# Side-chain swaps in an antibody against VapC

The target is the bacterial ribonuclease VapC: MSWLLDTCALSEYVRKTPAPEVIRWLDEQDESSLFISVISLGEIEKGILKLRASDPRRSQKLTAWLGKVEQRFAGRILPLDAAALHVWAQIAATAELAGQPLPVMDGLIMATAQCHGLTVVTRNVQDFTLYPQVFNPWAL

The starting binder is an antibody Fv, with chains VH and VL: VH: EVQLVESGGGLVQPGGSLRLSCAASGFTLSYYPSSWVRQAPGKGLEWVATITGSIGLTYYLDSVKGRFTISRDSSKNTLYLQMNSLRAEDTAVYYCAPIGVFGLMYWGQGTLVTVSS VL: DIQMTQSPSSLSASVGDRVTITCKASQNINKGLAWYQQKPGKAPKTLIYLASILETGVPSRFSGSGSGTDFTLTISSLQPEDFATYFCLQLYSYPWTFGQGTKVEIK

Predicted structure:
Amino acid sequence: MSWLLDTCALSEYVRKTPAPEVIRWLDEQDESSLFISVISLGEIEKGILKLRASDPRRSQKLTAWLGKVEQRFAGRILPLDAAALHVWAQIAATAELAGQPLPVMDGLIMATAQCHGLTVVTRNVQDFTLYPQVFNPWAL
Amino acid sequence: EVQLVESGGGLVQPGGSLRLSCAASGFTLSYYPSSWVRQAPGKGLEWVATITGSIGLTYYLDSVKGRFTISRDSSKNTLYLQMNSLRAEDTAVYYCAPIGVFGLMYWGQGTLVTVSS
Amino acid sequence: DIQMTQSPSSLSASVGDRVTITCKASQNINKGLAWYQQKPGKAPKTLIYLASILETGVPSRFSGSGSGTDFTLTISSLQPEDFATYFCLQLYSYPWTFGQGTKVEIK
């Protein structure tokens, strides 16, 4: 089984009070089965940059951690390529014609997962109702 | 107007090999997961293998791992299943079944593989 | 592996009848279920995906419901062209697994 970690699942390792059941589940998975998206790297870096002025020590710590994530997941960071964008266009158009537009970032994560047949690991299952392979380790 | 045309089935002895092909039109195979699904005569449906999008992750039914290889030629928009060390229990109609958005599965008409002495 | 148990294995019905077919997953699959129709000598045809969404061109007499482990396909008023075998498929996790099928026959 191969997993696409959303941003909240990846970030659990650096939360002040991480859920122990989620950390245990993540640690039990084969490292080669865990994937992340360039979108999650971007979301995390944006949060770090926004924190730089108000909490520079935390921002510095998270920057170092993000560098370790990029090293750890080398070869398993999924790009936003032409295939993913073609899939996203179909998802987004369908949702908009139904009067229920998706936020762009959620749609891009969903498209990445659909393109590669991966299971999305998320706390927010309600954000992925248009994708069949969704797993919430917080509900264990 | 998705069209899927399977070929390469036939009669083969146990231990032999066959290569199945599925030519697709109206659907870009390299953008989506594509699968092979089989149905033994008078039996139910069984998923065999999937190859994913541009990175090409592969998944196999346990009983075919090491014997079957799923692959794709993006320039020909064609899906393949290389079947080696064939056994009598591999006898089935094999369907090309790419998966579009929302998990929507498309189906070809199938190609018959018969493994018999 | 996730086992899909489909019931009944067969049924006999008349044109106009309401037909209900169930599919039970051995574990929670959220809405990761699809329904297919197969006529003799033909390839399967997608009816329903994500448990409840009708494929384009499928008549409105077909409906799907359920989430988690218990799923239902309903044909509200059976038509002559609906005599076929019906399969469920879980798309939640590999290996993807089908139900055993339900044959719907004319009474």
């Amino acid at each position: 089984m191969s997993w696409l970690l959303d941003t909240c699942a990846l970030s659990e390792y650096v939360r002040k009070t991480p859920a122990p059941e989620v950390i245990r589940w993540l640690d039990e998975q084969d490292e080669s089965s865990l994937f992340i998206s360039v979108i999650s790297l971007g979301e995390i870096e944006k949060g770090i940059l926004k924190l730089r002025a108000s909490d520079p020590r935390r921002s510095q710590k998270l920057t170092a951690w993000l560098g370790k994530v990029e090293q750890r997941f080398a070869g398993r960071i999924l790009p936003l390529d032409a295939a993913a964008l073609h899939v996203w266009a179909q998802i987004a158009a369908t949702a908009e014609l139904a009067g229920q537009p998706l936020p762009v970032m959620d749609g891009l994560i969903m498209a990445t997962a659909q393109c590669h047949g991966l299971t999305v690991v998320t706390r927010n299952v309600q954000d992925f109702t248009l994708y069949p392979q969704v797993f919430n380790p917080w509900a264990l | 107007e998705v069209q899927l045309v399977e070929s390469g089935g036939g009669l083969v002895q146990p231990g032999g090999s066959l290569r199945l092909s599925c030519a697709a039109s109206g659907f870009t195979l390299s953008y989506y997961p594509s699968s092979w699904v089989r149905q033994a005569p008078g039996k139910g449906l069984e998923w065999v293998a999937t190859i994913t999008g541009s990175i090409g992750l592969t998944y196999y039914l346990d009983s075919v791992k090491g014997r079957f290889t799923i692959s794709r030629d993006s320039s020909k928009n064609t899906l393949y299943l290389q079947m080696n060390s064939l056994r009598a229990e591999d006898t089935a109609v094999y369907y090309c079944a790419p998966i579009g958005v929302f998990g929507l599965m498309y189906w070809g008409q199938g190609t018959l593989v018969t493994v018999s002495s | 592996d996730i086992q899909m148990t489909q019931s009944p294995s067969s049924l006999s019905a008349s044109v106009g009848d309401r037909v209900t077919i169930t599919c039970k997953a051995s574990q929670n699959i959220n809405k990761g279920l699809a329904w297919y129709q197969q006529k003799p000598g033909k390839a399967p045809k997608t009816l329903i995906y994500l448990a409840s969404i009708l494929e384009t061109g499928v008549p409105s007499r077909f409906s799907g419901s359920g989430s988690g482990t218990d799923f239902t396909l309903t044909i509200s008023s059976l038509q002559p062209e609906d005599f076929a075998t019906y399969f469920c498929l879980q798309l939640y996790s590999y290996p993807w697994t089908f139900g055993q099928g339900t044959k719907v026959e004319i009474k």

The site combines a helical face of VapC (A83, H86, V87, I91, T94), a helix end running into a loop (Q114 to L118), a loop near the C terminus (L130 to F135) and the N terminus. VH covers the first two regions, while VL mostly meets the others.

Nothing here is measured in a lab: every structure and outcome comes from a prediction model. Numbering runs sequentially along each chain. Binder residues are marked VH or VL, and unmarked ones belong to VapC. Each mutant is compared with the parent sequence, meaning the best design so far.

## VH Y31→H, P33→L and G100→L

Q: What do two swaps in CDR-H1 and one in CDR-H3 do together?

A: Predicted affinity is about the same, so the parent sequence stays. VH H31 rests against A83 and H86 as the tyrosine does, but lacks its hydrogen bond to H86. VH L33 settles against G117, while VH L100 only grazes V87. Elsewhere, VH F102 adds contact with Y131 and P132, and VH Y32 and Y59 lose hydrogen bonds. The gains and losses may simply cancel.

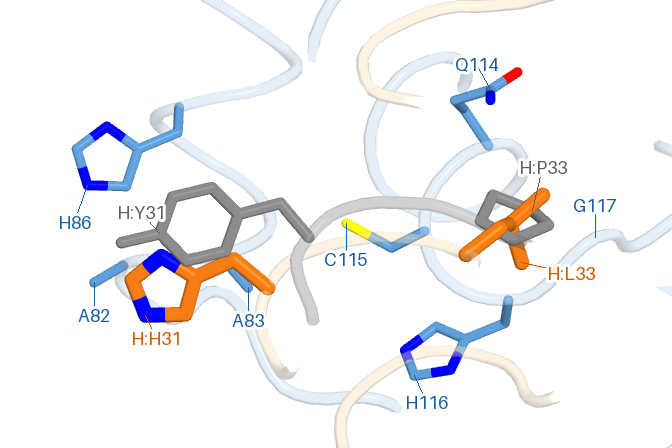
VH Y31→H and P33→L near A83, H86 and Q114 to G117, with old side chains in gray, new ones in orange and target residues in blue. In every panel, a dashed line is a polar contact in that particular model; only those that persist from model to model count as bonds in the text.

## VH I55→G, L57→R and F102→Y

Q: How does the binder respond to glycine and arginine in CDR-H2, with tyrosine in CDR-H3?

A: Predicted binding is weaker, and the mutant is dropped. In the parent sequence, all three residues make hydrophobic contacts: VH I55 with L78 and H116, VH L57 with F35, and VH F102 with I91, T94 and L130. The swaps remove a side chain, add a charge and add a hydroxyl, any of which could disturb that packing. The model cannot place the mutant reliably, so the cause stays open.

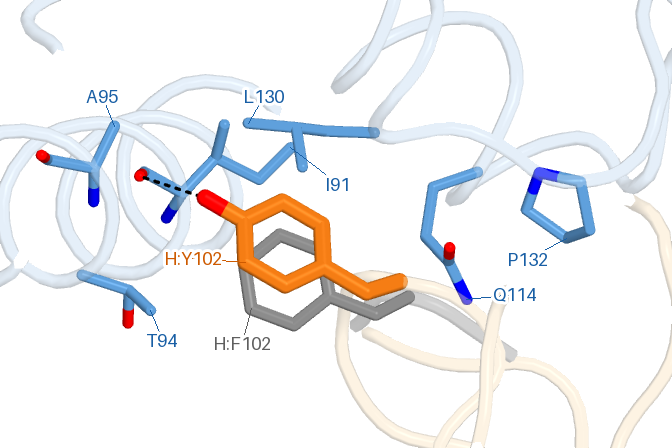
VH F102→Y with target residues including I91, T94 and L130.

## VH I55→T

Q: What happens with threonine alone at this CDR-H2 position?

A: Predicted affinity decreases, and the parent sequence stands. Threonine is branched like isoleucine, but smaller and polar. Its hydroxyl may be a poor match for the spot beside L78 and H116, though without a dependable model of the complex this is a guess.

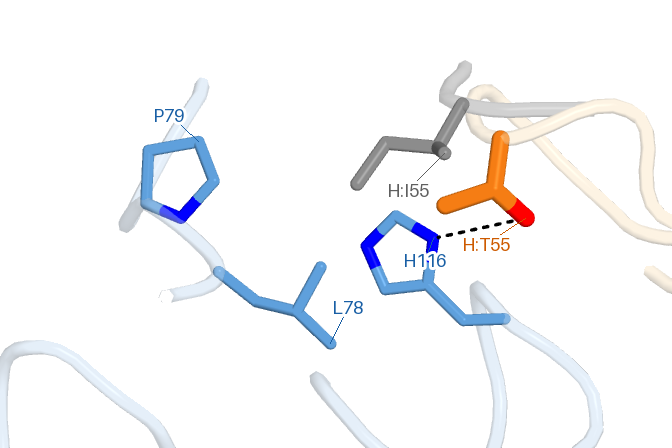
VH I55→T beside L78, P79 and H116.

## VH T52→S

Q: What does removing one methyl group from CDR-H2 do?

A: Predicted affinity increases, and this mutant becomes the parent sequence. VH S52 keeps the threonine's contact with H116 and adds a hydrogen bond to that residue's backbone. Losing the methyl plausibly lets the hydroxyl find a better angle. Nearby, VH Y59 trades its hydrogen bond to S2 for one to the G117 backbone, and VH V101 comes to rest against Q114.

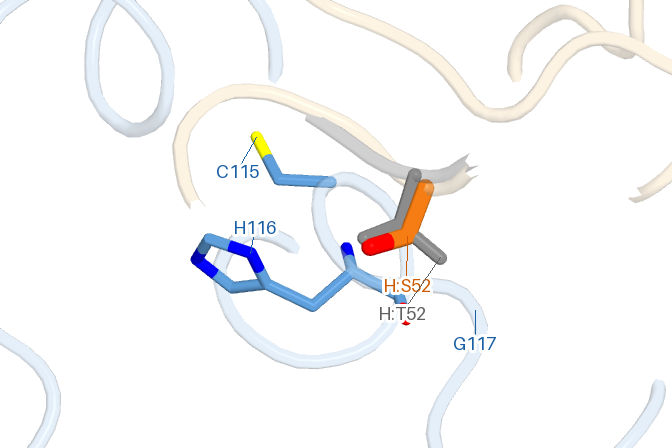
VH T52→S next to C115, H116 and G117.

## VH S52→T and F102→L

Q: How does threonine at VH 52 fare alongside leucine at VH 102?

A: Predicted binding is much weaker, so neither swap is kept. No trustworthy pose emerges. Restoring threonine undoes the previous gain, but the starting design has that threonine and still docks convincingly. The only difference from that design is VH F102→L, which suggests that leucine cannot replace the broad, flat ring against I91, T94 and L130.

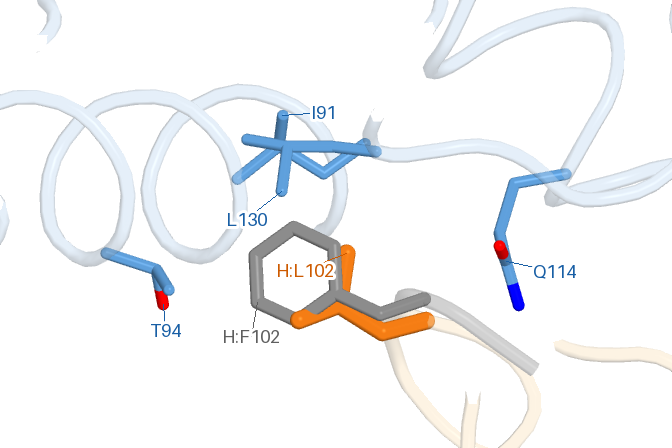
VH F102→L among I91, T94, Q114 and L130.

## VH P33→V and VL S93→F

Q: What comes of valine in CDR-H1 and phenylalanine in CDR-L3?

A: Predicted binding is stronger, and both swaps carry forward. VL S93 only brushes M1, whereas VL F93 lies against M1, W3, T119 and F135, a largely hydrophobic patch well suited to an aromatic ring. Its neighbor VL Y94 gains contact with M1 and a hydrogen bond to the G117 backbone. At VH 33, proline's contact with Q114 gives way to valine's with H116. The ring makes the more visible change, but this pair cannot tell us how to divide the credit.

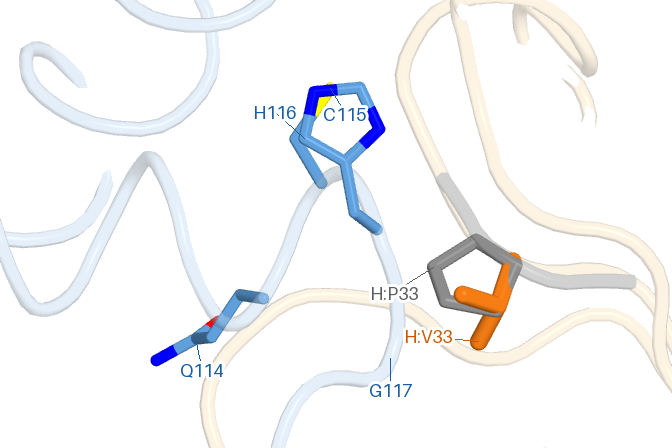
VH P33→V alongside Q114, C115, H116 and G117.

## VH Y31→L and Y59→R

Q: What follows when two VH tyrosines become leucine and arginine?

A: Predicted affinity decreases, and both tyrosines stay. VH L31 still touches A83 and H86 but has no hydroxyl to bond with H86. VH R59 keeps the hydrogen bond to the G117 backbone, while losing the one to the H116 backbone and the contact with S2. VH L57 also slips off L118, and VH V101 off I91. The earlier mutant with VH H31 lacks the H86 bond at no net cost, so that bond alone may not explain the decline.

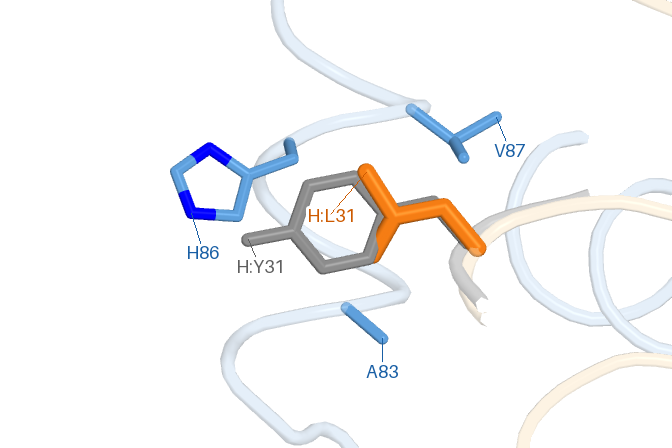
VH Y31→L facing A83, H86 and V87.

## VH I55→G, VL Y92→F and VL W96→F

Q: What is the effect of glycine at VH 55 combined with two phenylalanines in CDR-L3?

A: Predicted affinity increases, making this the new parent sequence. VL F96 sits against Q133, which the bulkier tryptophan hardly reaches. VL F92 stays on V134, giving up the tyrosine's hydrogen bond to its backbone.

VH G55 has no lasting contact with the target, and VH S54 loses its bond to D81, but VH L57 gains H116 and VH Y59 gains packing on G117. Glycine may let the loop resettle in a way threonine does not. Isoleucine is evidently dispensable in this setting, although no single swap can claim the gain.

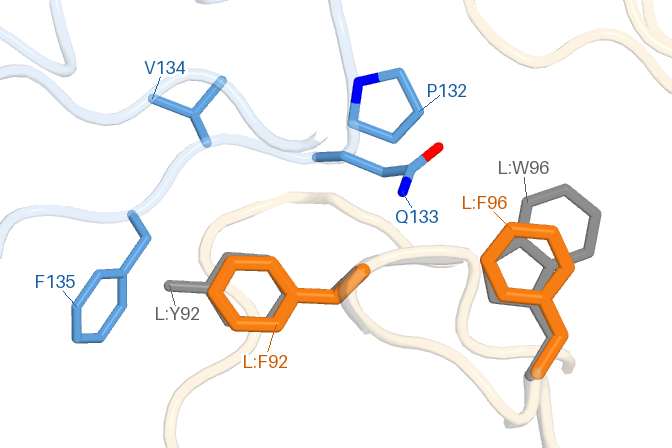
VL Y92→F and W96→F along P132, Q133, V134 and F135.

## VH V101→T, VL Y94→I and VL F96→D

Q: How do threonine, isoleucine and aspartate fare across the two CDR3 loops?

A: Predicted affinity decreases sharply, and the mutant is set aside. Its pose is too uncertain to read, leaving only the old contacts as a guide. VH V101 lies against Q90, I91 and Q114, where threonine would bring a hydroxyl. Isoleucine cannot make the side-chain hydrogen bond available to VL Y94, which binds the G117 backbone. Aspartate puts a charge where VL F96 meets Q133. Any of these could contribute.

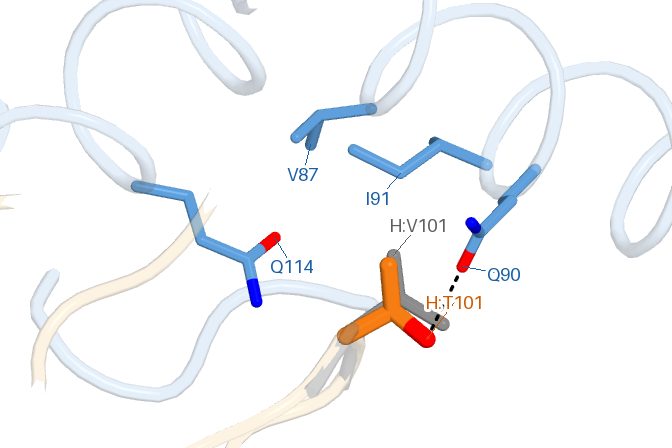
VH V101→T near V87, Q90, I91 and Q114.

## VH L57→A

Q: What happens when this CDR-H2 leucine is shortened to alanine?

A: Predicted binding is weaker, so leucine remains. VH L57 spans F35, H116 and L118, while alanine just skims H116. The effect spreads: VH Y59 loses its bond to the H116 backbone and its packing on G117, and VL Y94 loses its bond to G117. In this parent sequence, leucine seems both to cover hydrophobic surface and to steady nearby contacts.

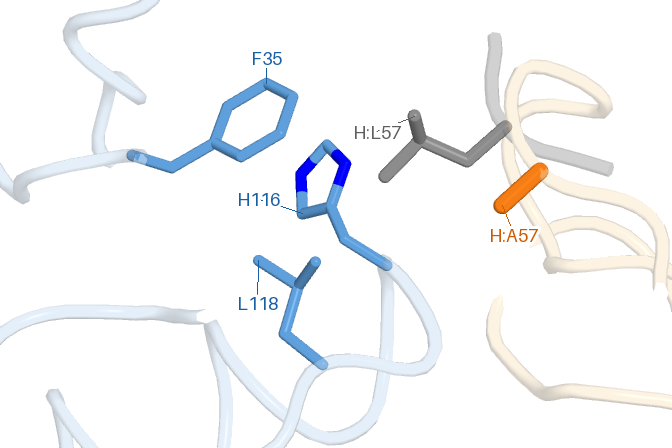
VH L57→A opposite F35, H116 and L118.

## VH V33→P and L57→R

Q: What about arginine at VH 57, with proline back at VH 33?

A: Predicted affinity decreases, and the parent sequence is unchanged. VH R57 still reaches F35 and L118, and it forms a hydrogen bond to the H116 backbone. However, VH Y59 loses its own bond there, so arginine may merely displace a neighbor. VH P33 contacts Q114 in place of valine's H116, and VH V101 loses Q114. Either swap could be responsible.

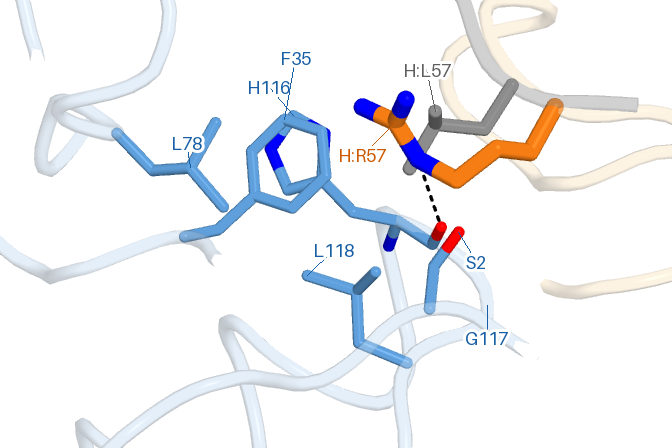
VH L57→R with target residues including F35, H116, G117 and L118.

## VH F102→H and VL F93→R

Q: What if two phenylalanines become histidine and arginine?

A: Predicted binding shows little change, and the parent sequence is retained. VH H102 exchanges the packing on I91, T94 and L130 for a hydrogen bond to T94. VL R93 keeps M1 but lets go of W3, T119 and F135. The new bond may compensate in part, but the contacts do not explain why so much lost packing costs so little.

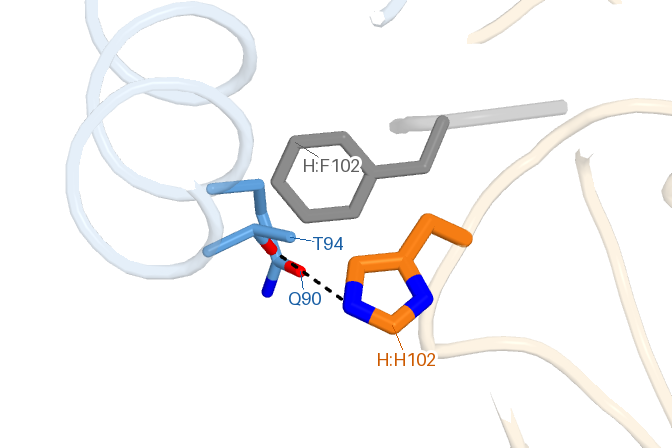
VH F102→H near Q90 and T94, with the old binder laid onto the new pose.

## VH V33→P and VL F93→N

Q: And how does proline at VH 33 pair with asparagine at VL 93?

A: Predicted binding is far weaker, and both swaps are discarded. VL N93 touches M1 and hydrogen bonds to T119, but leaves W3 and F135, and VL Y94 loses M1. VH P33 again shifts contact away from H116, this time to Q114 and G117. Since the mutant with VL R93 holds level without the ring, losing it may not be the whole story. Asparagine's shorter reach or the returning proline could matter too.

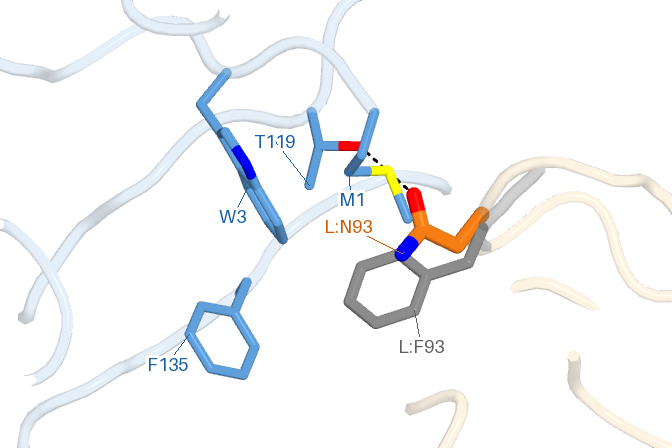
VL F93→N by M1, W3, T119 and F135.

## VH G100→D

Q: What does aspartate do in place of this CDR-H3 glycine?

A: Predicted affinity increases, and the swap is kept. The glycine's backbone hydrogen bond to Q114 disappears, and the aspartate makes only glancing contact there, so the benefit looks indirect. VH S54 now nestles against C115 and H116 and forms a backbone-to-backbone hydrogen bond with C115. Meanwhile, VH L57 leaves F35 and H116, and VH Y32 leaves V87. Replacing a flexible glycine may change how the loops sit, though the contacts do not establish this.

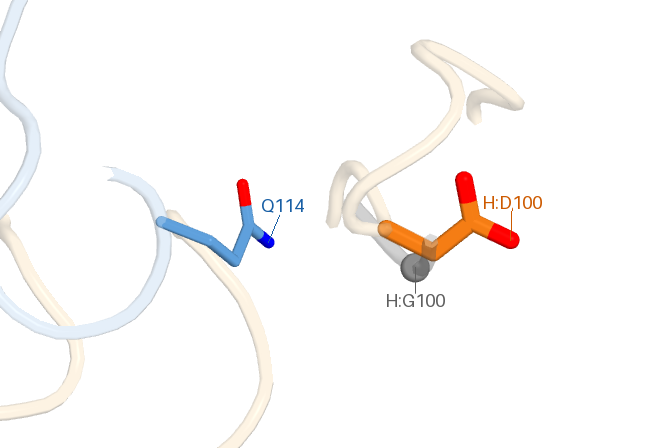
VH G100→D beside Q114.

## The resulting design

The best design overall is the VH G100→D mutant: VH: EVQLVESGGGLVQPGGSLRLSCAASGFTLSYYVSSWVRQAPGKGLEWVATISGSGGLTYYLDSVKGRFTISRDSSKNTLYLQMNSLRAEDTAVYYCAPIDVFGLMYWGQGTLVTVSS VL: DIQMTQSPSSLSASVGDRVTITCKASQNINKGLAWYQQKPGKAPKTLIYLASILETGVPSRFSGSGSGTDFTLTISSLQPEDFATYFCLQLFFYPFTFGQGTKVEIK

Relative to the start, it carries VH P33→V, T52→S, I55→G and G100→D, plus VL Y92→F, S93→F and W96→F. Its predicted binding is much stronger, and its interface is modelled with confidence.

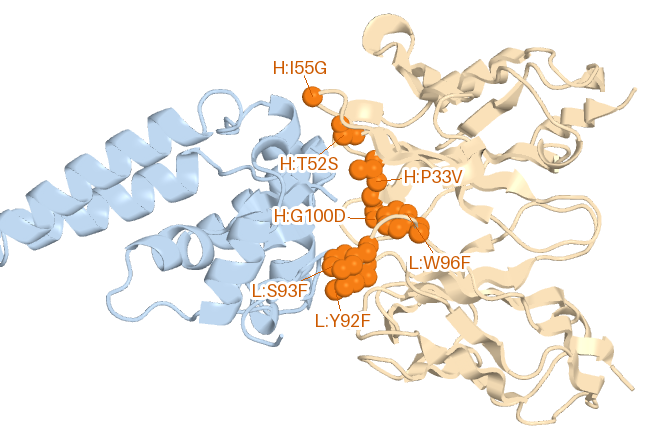
The final complex, with the target in pale blue, the binder in pale orange and side chains that differ from the start as orange spheres.

## What VapC wants from a binder

On the helical face, the predictions favor hydrophobic cover: VH Y31 over A83, H86 and V87, VH V101 against V87 and I91, and VH F102 against I91, T94 and L130. Histidine at VH 31 or 102 appears tolerable in the combinations tried.

Along Q114 to G117, they favor a close fit with hydrogen bonds to the target's backbone. Small residues at VH 52 to 54 and tyrosine at VH 59 provide it, with serine preferred over threonine at VH 52. Aspartate beats glycine at VH 100, apparently indirectly. Valine at VH 33 and glycine at VH 55 are supported only as parts of combinations.

In CDR-L3, the favored design is aromatic: VL F92 on V134, VL F93 on M1, W3 and F135, VL Y94 on M1, and VL F96 on Q133.

The predictions argue against threonine at VH 55, alanine at VH 57 and leucine at VH 102. With less certainty, since these come in combinations, they also disfavor arginine at VH 57 or 59, a return to proline at VH 33, and small polar or charged residues at VH 101, VL 93 and VL 96.